The starting design was a 94-residue minibinder that laid two helices and their connecting loop across a mostly helical face of a CZB domain-containing protein from Diaphorobacter aerolatus.

The target's sequence was: MQPSAAPVTGAVQSIAPAAAPIAGAIKESDQTAGGLDFTTAIQAHRNWKSRLSRYLADESDEKLDYRTICRDDQCLLGKWINGRGAAEFGHLPSFGELKVSHGQFHLAAGRIVQMHDEKHTQEANDQLRHGDYSRYSIKVMGLLSSLYVEVVDLQPKAA

The binder began as: EEEEEEEEEEEEEEEESDASRARFRRIIREILEEQLAFILRLISGLSDRAKKFLKNVAQDLLEDFVEMAEEFEDEEFKEAAKVFESAFGDLVSQ

Computed backbone of the complex, before any changes:
């Protein structure tokens, strides 16, 4: 019934480069720079909006644990920030902003889940739409974009 | 300790909450505008690899912008979203 996950990655042409009309395969490693797959990191954080919305509406079978969600060191981006990212790019002001914004994103997401679990769902929905979650979600995407450009286009060839 | 005095300020609290939300919408709009303008300014001078990545990011940001514009029902927010949708229309189609 299910083909491979190709539909998600098989839509590469719809998100693929316009400058490569020959459709040169865009490897996921081409979006990997400095040890981070920037596309995957962004997608994972964007998926949180839908996950939280469904959780708050009680339309999700997913069990969200706010204690886990508040941790910013378990996801792909968080591991990179605390490891190779810090080692190679920790001197950049934008990296410091990314680390802060990413941590605040996870705290905001966790607080929203906690509010719902404590039966304050209207307040949780308000925070999802009008609170720190949206602010830091967008800031993380912008900071990842800035870092990607610095890492990919400004990074010299290996060695 | 001193005894506490409590006054009911329900109307004032509601007005402060509405003003706080309006300021938050403006902050979010400004962040989105800044990020999309940054991409617009930078993208033509980038490698094909970086262009593809930033086009995808811009698409995602625009989707968020439009979704928020519908949720907020804020005319300045909606107008800003339309401006950036138009500005990126040609670029994304490249």
């Amino acid at each position: 019934m299910q083909p491979s996950a190709a539909p998600v990655t098989g839509a590469v042409q719809s998100i693929a480069p316009a400058a490569a009309p020959i459709a040169g395969a865009i490897k996921e490693s081409d979006q990997t720079a400095g040890g981070l797959d920037f596309t995957t990191a962004i997608q994972a954080h964007r998926n949180w909006k839908s996950r939280l919305s469904r959780y708050l509406a009680d339309e999700s079978d997913e069990k969200l644990d706010y204690r886990t969600i508040c941790r910013d060191d378990q996801c792909l981006l968080g591991k990179w920030i605390n490891g190779r990212g810090a080692a190679e790019f920790g001197h950049l002001p934008s990296f410091g902003e990314l680390k802060v914004s990413h941590g605040q994103f996870h705290l905001a997401a966790g607080r929203i889940v906690q509010m719902h679990d404590e039966k304050h769902t209207q307040e949780a929905n308000d925070q999802l739409r009008h609170g720190d979650y949206s602010r830091y979600s967008i800031k993380v995407m912008g900071l990842l974009s800035s870092l990607y450009v610095e890492v990919v286009d400004l990074q010299p060839k290996a060695a | 300790e001193e005894e506490e005095e409590e006054e009911e300020e329900e109307e004032e609290e509601e007005e402060e909450s509405d003003a706080s939300r309006a300021r938050f919408r403006r902050i979010i709009r400004e962040i989105l505008e800044e990020q999309l303008a940054f991409i617009l300014r930078l993208i033509s001078g980038l490698s094909d690899r970086a262009k593809k990545f930033l086009k995808n990011v811009a698409q995602d940001l625009l989707e968020d912008f439009v979704e928020m514009a519908e949720e907020f029902e804020d005319e300045e927010f909606k107008e800003a979203a339309k401006v950036f949708e138009s500005a990126f229309g040609d670029l994304v189609s490249q």

Its first helix ran along the target from His130 to Val149, its loop met the target's Asp153, and its second helix covered the target's Ile42, Arg46 and Met141. Every structure and outcome here was computed, and none was tested by experiment. Throughout, the edited residues are the binder's, and the partners they touch are the target's.

We begin with tyrosine in place of Asp60, a second-helix residue that formed a salt bridge with Arg46. Basically, this edit pushed predicted binding upward, and the mutant became the running best. The tyrosine lay against Ile42 and Arg46, and its backbone hydrogen-bonded to the arginine. Covering nonpolar surface was probably worth more than the charge pair.

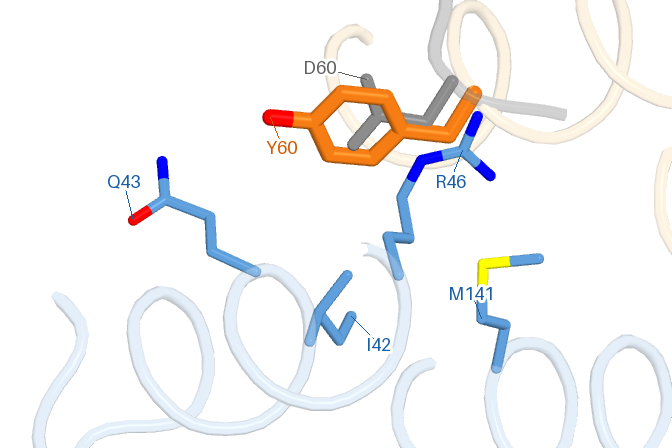
Tyrosine in place of Asp60 is shown near Ile42, Gln43 and Arg46, with the old side chain gray, the new one orange and target residues blue. Here and below, any dashes link polar atoms that lie close in one sampled model; the discussion ignores those that don't recur across predictions.

Next came serine in place of Phe24, which grazed His130 and Arg135 from the first helix, and tyrosine in place of Phe72, which rested on His130 from the second. According to the prediction, this mutant bound better than the running best, so both edits were kept. Ser24 hydrogen-bonded to the backbone of His130, and Tyr72 to that of Arg129. Hydroxyls seemed to suit this exposed backbone, though neither edit was tested alone.

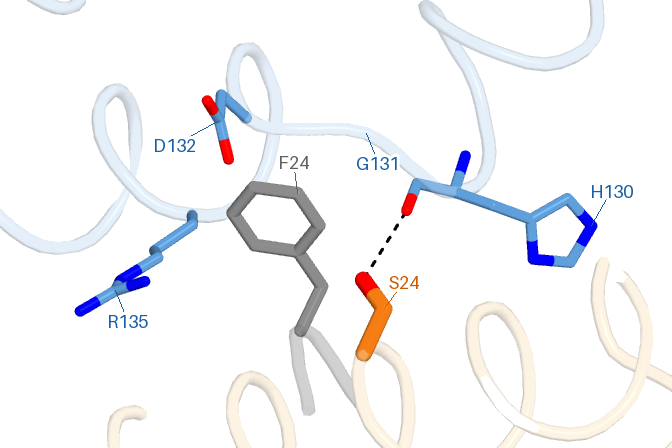
Serine in place of Phe24 is shown near His130, Gly131 and Arg135.

Then we had alanine in place of Leu54, which sat against Ser145 and Val149 from the second helix. For this mutant, the modelled interface bound worse. Alanine made no lasting contact, presumably being too short to fill the space.

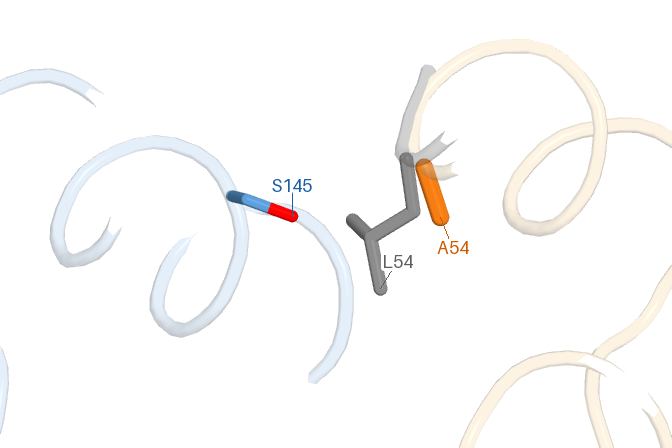
Alanine in place of Leu54 is shown near Ser145, with the old binder laid onto the new pose.

Another mutant put phenylalanine in place of Tyr60, which by now touched Ile42, Gln43 and Arg46, and alanine in place of Glu67, which had no stable partner. Basically, predicted binding went nowhere, and the running best stood. Phenylalanine gave up a hydrogen bond to Gln43 but kept the packing and reached Thr39, suggesting that the ring mattered more than its hydroxyl.

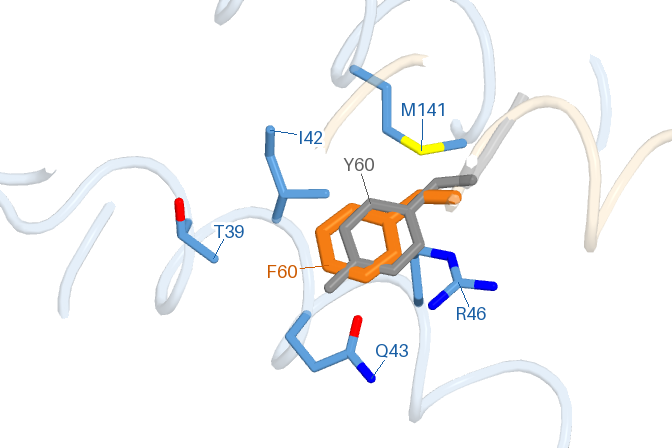
Phenylalanine in place of Tyr60 is shown near Thr39, Ile42, Gln43 and Arg46.

Early in the second helix came histidine in place of Arg49 and serine in place of Phe53. The arginine hydrogen-bonded to Ser29, Thr32 and Tyr148, while the ring nestled among the target's Phe38, Ile42, Ser145 and Tyr148. According to the prediction, this mutant bound far worse than the running best. It could not be placed reliably on the target, perhaps because a polar anchor and a hydrophobic one had gone together.

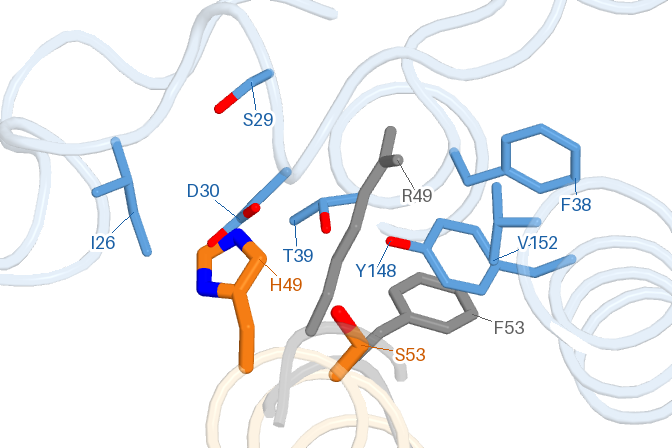
Histidine in place of Arg49 and serine in place of Phe53 are shown on the earlier pose, near the target's Ser29, Phe38 and Tyr148.

Now consider leucine in place of Arg21, a first-helix residue salt-bridged to Asp126, with phenylalanine in place of the loop's Leu46, which touched Val149. For this mutant, the computed interface bound worse. Leucine touched His130 but could not pair with Asp126. Phenylalanine still met Val149, yet the binder's neighboring Ser47 lost its hydrogen bonds to Asp153. Either loss might have been responsible.

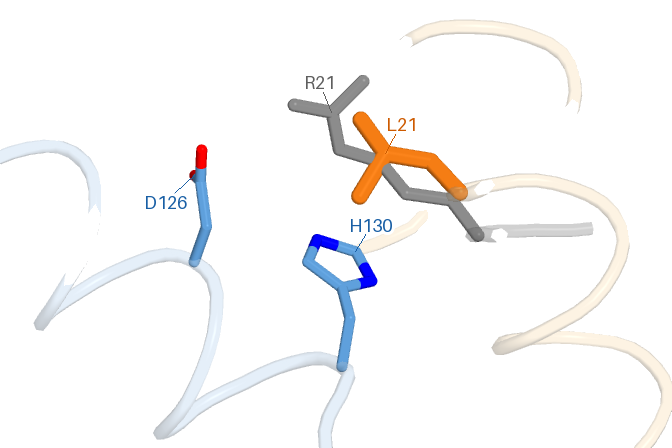
Leucine in place of Arg21 is shown near Asp126 and His130.

On the second helix, we had leucine in place of Ala50, which brushed Tyr148 and Asp153, and leucine in place of Asp64, which formed a salt bridge with Arg46. Basically, these edits pushed predicted binding sharply downward. Leu50 met Tyr148, and Leu64 met Arg46 and Ile138, but the binder shifted and its Leu46 left Val149. Crowding, the missing salt bridge, or both may have unseated it.

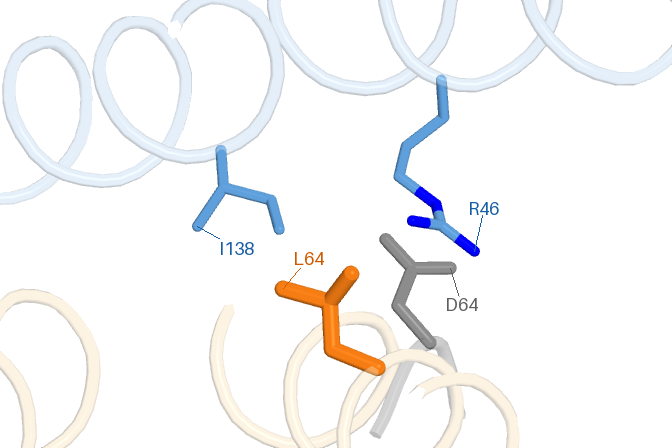
Leucine in place of Asp64 is shown near Arg46 and Ile138, with the old binder laid onto the new pose.

The same helix took aspartate in place of Leu61, which lay on Met141, and arginine in place of Glu67, which had no regular contact. According to the prediction, this mutant bound much worse than the running best. No dependable arrangement emerged. Burying a charge against methionine was likely costly, although the arginine may have contributed.

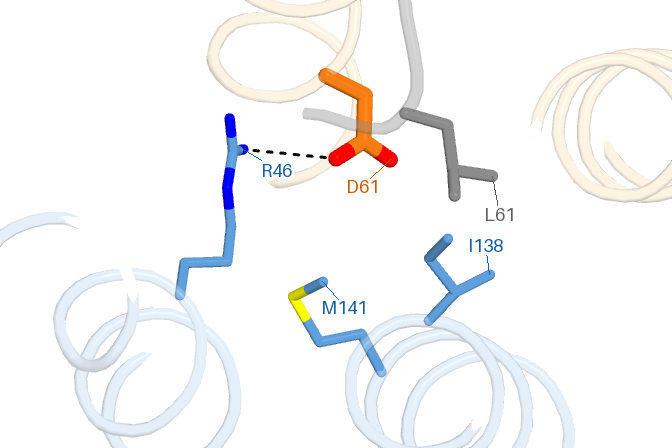
Aspartate in place of Leu61 is shown near Arg46, Ile138 and Met141.

In the loop came threonine in place of Ser47, which held Asp153 through both backbone and side chain. For this mutant, the modelled interface bound far worse. Threonine lost that hold entirely. It still had a hydroxyl, so its extra methyl group probably disturbed a tight local geometry.

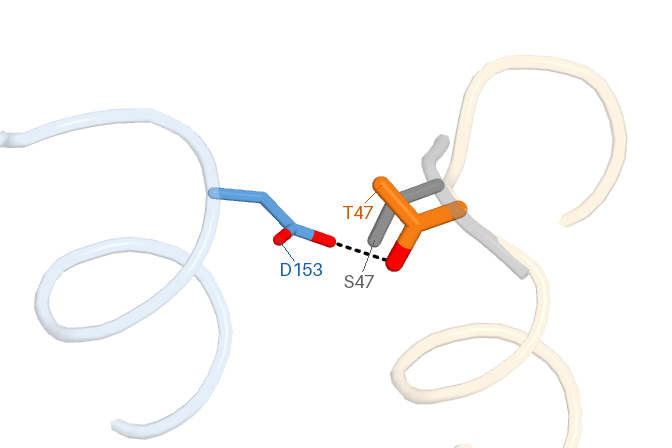
Threonine in place of Ser47 is shown near Asp153.

On the first helix, we had glutamate in place of Arg25, which leaned on His130, and tyrosine in place of Ile28, which skimmed Ser134, Arg135 and Ile138. Basically, the pair pushed predicted binding steeply downward. Glutamate hardly reached His130. Tyrosine pressed on His130, Ser134 and Ile138, but the helix lost contact with Lys139 and Gly142, as though the ring had propped it away.

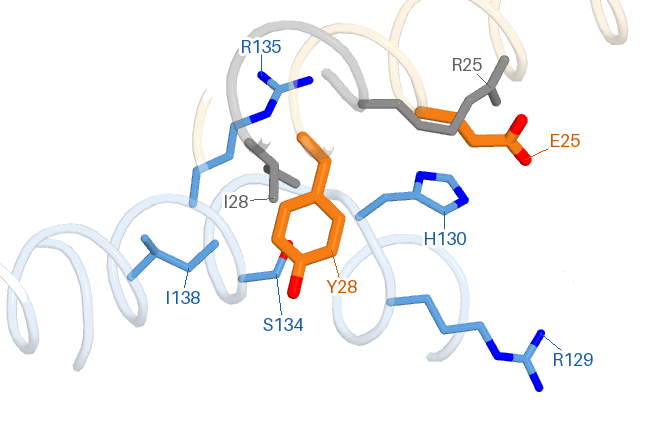
Tyrosine in place of Ile28 and glutamate in place of Arg25 are shown near His130, Ser134 and Ile138.

Then came isoleucine in place of Leu54, the partner of Ser145 and Val149, and arginine in place of Tyr72, which touched Arg129 and His130. According to the prediction, this mutant bound worse than the running best. Isoleucine kept both partners, and arginine kept the backbone hydrogen bond to Arg129 but no longer packed against it. Like charges may have been unwelcome, though the contacts explained little.

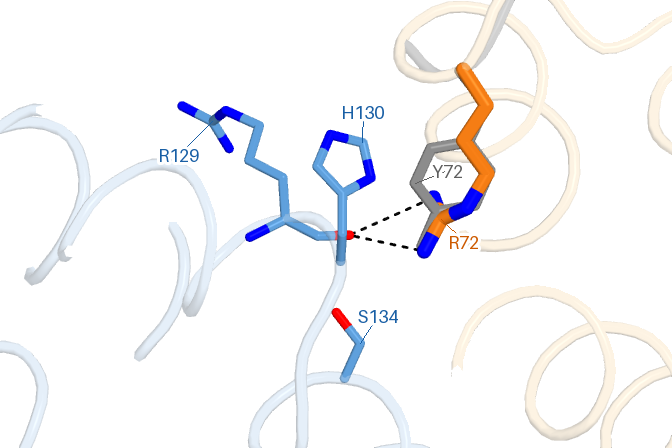
Arginine in place of Tyr72 is shown near Arg129, His130 and Ser134.

Another mutant combined isoleucine in place of Leu32, which met Ile138 from the first helix, with glutamate in place of Phe53, the ring between Ile42 and Tyr148. For this mutant, the computed interface bound far worse. Its position on the target was uncertain. A charge in that hydrophobic pocket was the likelier culprit, though Phe53 was never changed alone.

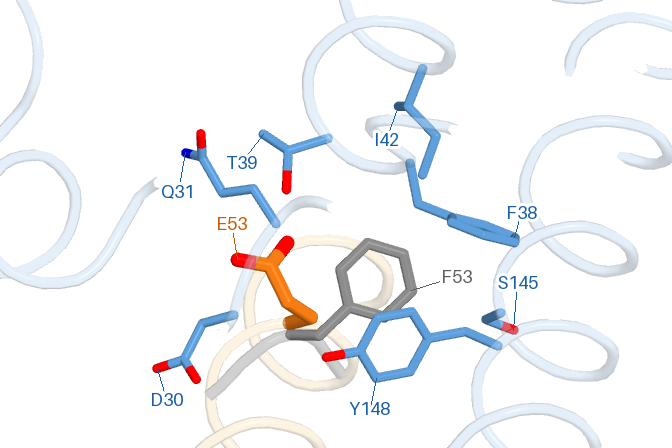
Glutamate in place of Phe53 is shown on the earlier pose, near the target's Phe38, Ile42 and Tyr148.

We also had leucine in place of Ile31, which lay against Arg135, Ile138 and Lys139, again with phenylalanine in place of Leu46, beside Val149. Basically, predicted binding fell a long way. Both new residues kept the old partners, but the binder's Ser47 released Asp153. That happened in both mutants carrying Phe46, hinting that the ring distorted the loop.

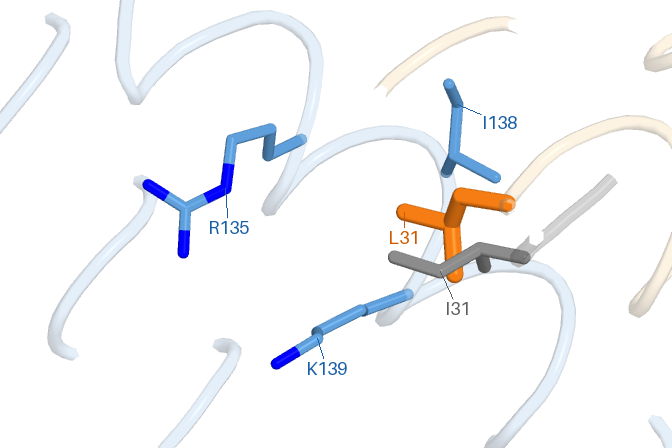
Leucine in place of Ile31 is shown near Arg135, Ile138 and Lys139.

Just past the loop came isoleucine in place of Ala50, lightly touching Tyr148 and Asp153, and glycine in place of Lys52, lightly touching Asp30. According to the prediction, this mutant bound far worse than the running best. Isoleucine reached Tyr148 and Val152, glycine had no steady partner, and the loop let go of Val149 and Asp153. Bulk at position 50 again seemed to displace the loop, though glycine may also have loosened the helix.

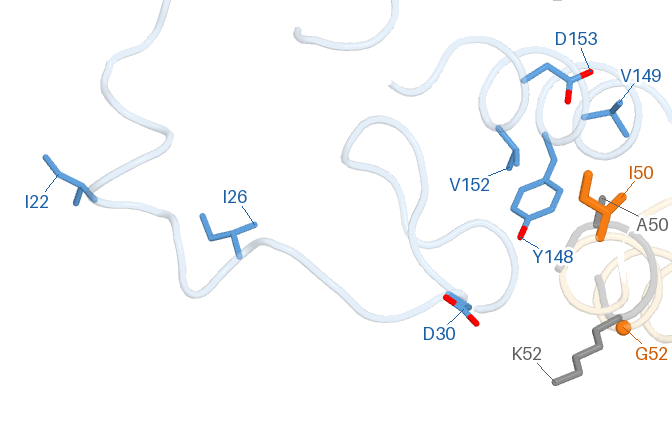
Isoleucine in place of Ala50 and glycine in place of Lys52 are shown near Asp30, Tyr148, Val152 and Asp153.

The first helix then took methionine in place of Leu32, which touched Ile138, and lysine in place of the binder's Phe38, which only grazed Ser146. For this mutant, the modelled interface bound better, and it became the running best. Methionine stayed on Ile138, while lysine hydrogen-bonded to Ser146 and the binder's Ser24 gained a hydrogen bond to Arg135. A polar partner plausibly suited Ser146, but the two edits shared the credit.

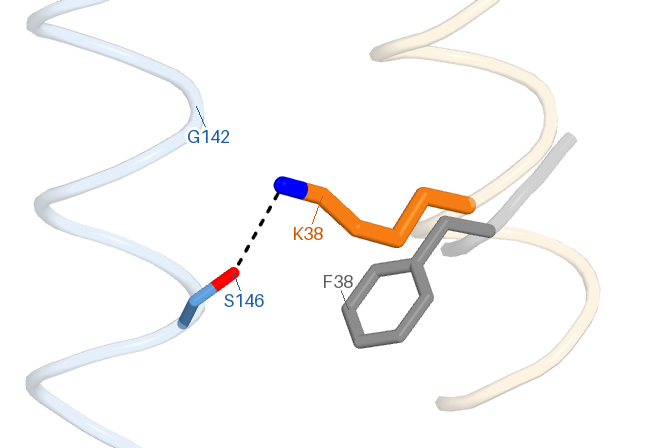
Lysine in place of the binder's Phe38 is shown near Gly142 and Ser146.

On that background came valine in place of Ile31, still against Arg135, Ile138 and Lys139, and methionine in place of the binder's Leu42, which by then had no consistent contact. Basically, these edits pushed predicted binding nowhere, and they were not kept. Valine lost Arg135 while methionine found Ser146, so small changes may have cancelled out.

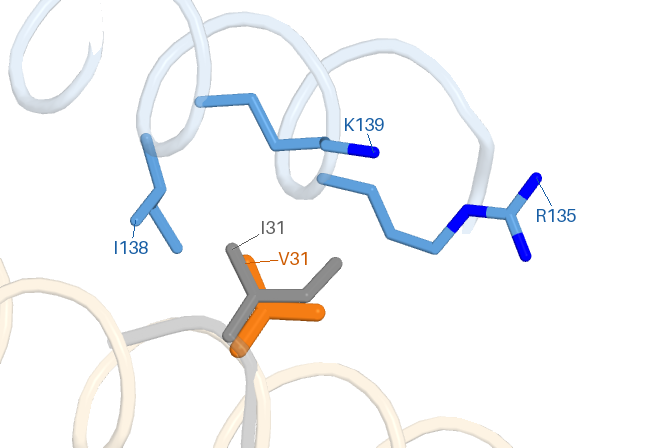
Valine in place of Ile31 is shown near Arg135, Ile138 and Lys139, with the old binder laid onto the new pose.

The best design overall therefore carried Ser24, Met32, Lys38, Tyr60 and Tyr72. It was predicted to bind far better than the start, with a confidently modelled interface.

Its sequence was: EEEEEEEEEEEEEEEESDASRARSRRIIREIMEEQLAKILRLISGLSDRAKKFLKNVAQYLLEDFVEMAEEYEDEEFKEAAKVFESAFGDLVSQ

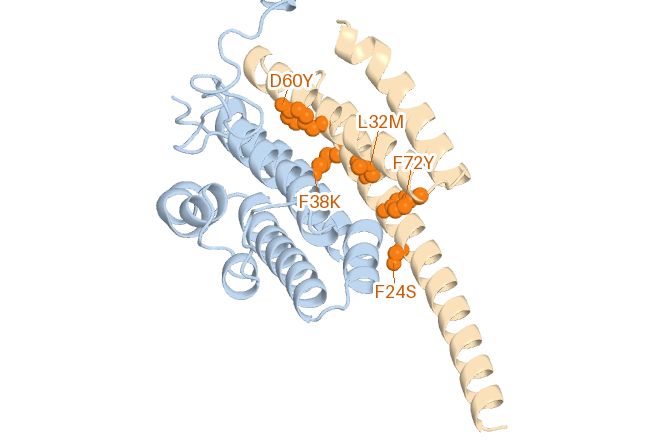
The whole final complex is shown with the target pale blue, the binder pale orange and the side chains that differ from the start as orange spheres.

So what did this target want? The predictions favored a hydrophobic center, with the binder's Phe53 by Tyr148, Leu54 on Val149, Leu61 on Met141 and an aromatic ring at 60 over Ile42 and Arg46. Around that, they favored polar partners: the binder's Ser47 for Asp153, Arg49 for Tyr148, Lys38 for Ser146, Arg21 for Asp126, Asp64 for Arg46, and hydroxyls at 24 and 72 for the backbone of His130 and Arg129. Though the evidence came mostly from paired edits, they argued against charge or smaller side chains in the center, against bulk at binder positions 28, 46 and 50, and against disturbing the loop's hold on Asp153.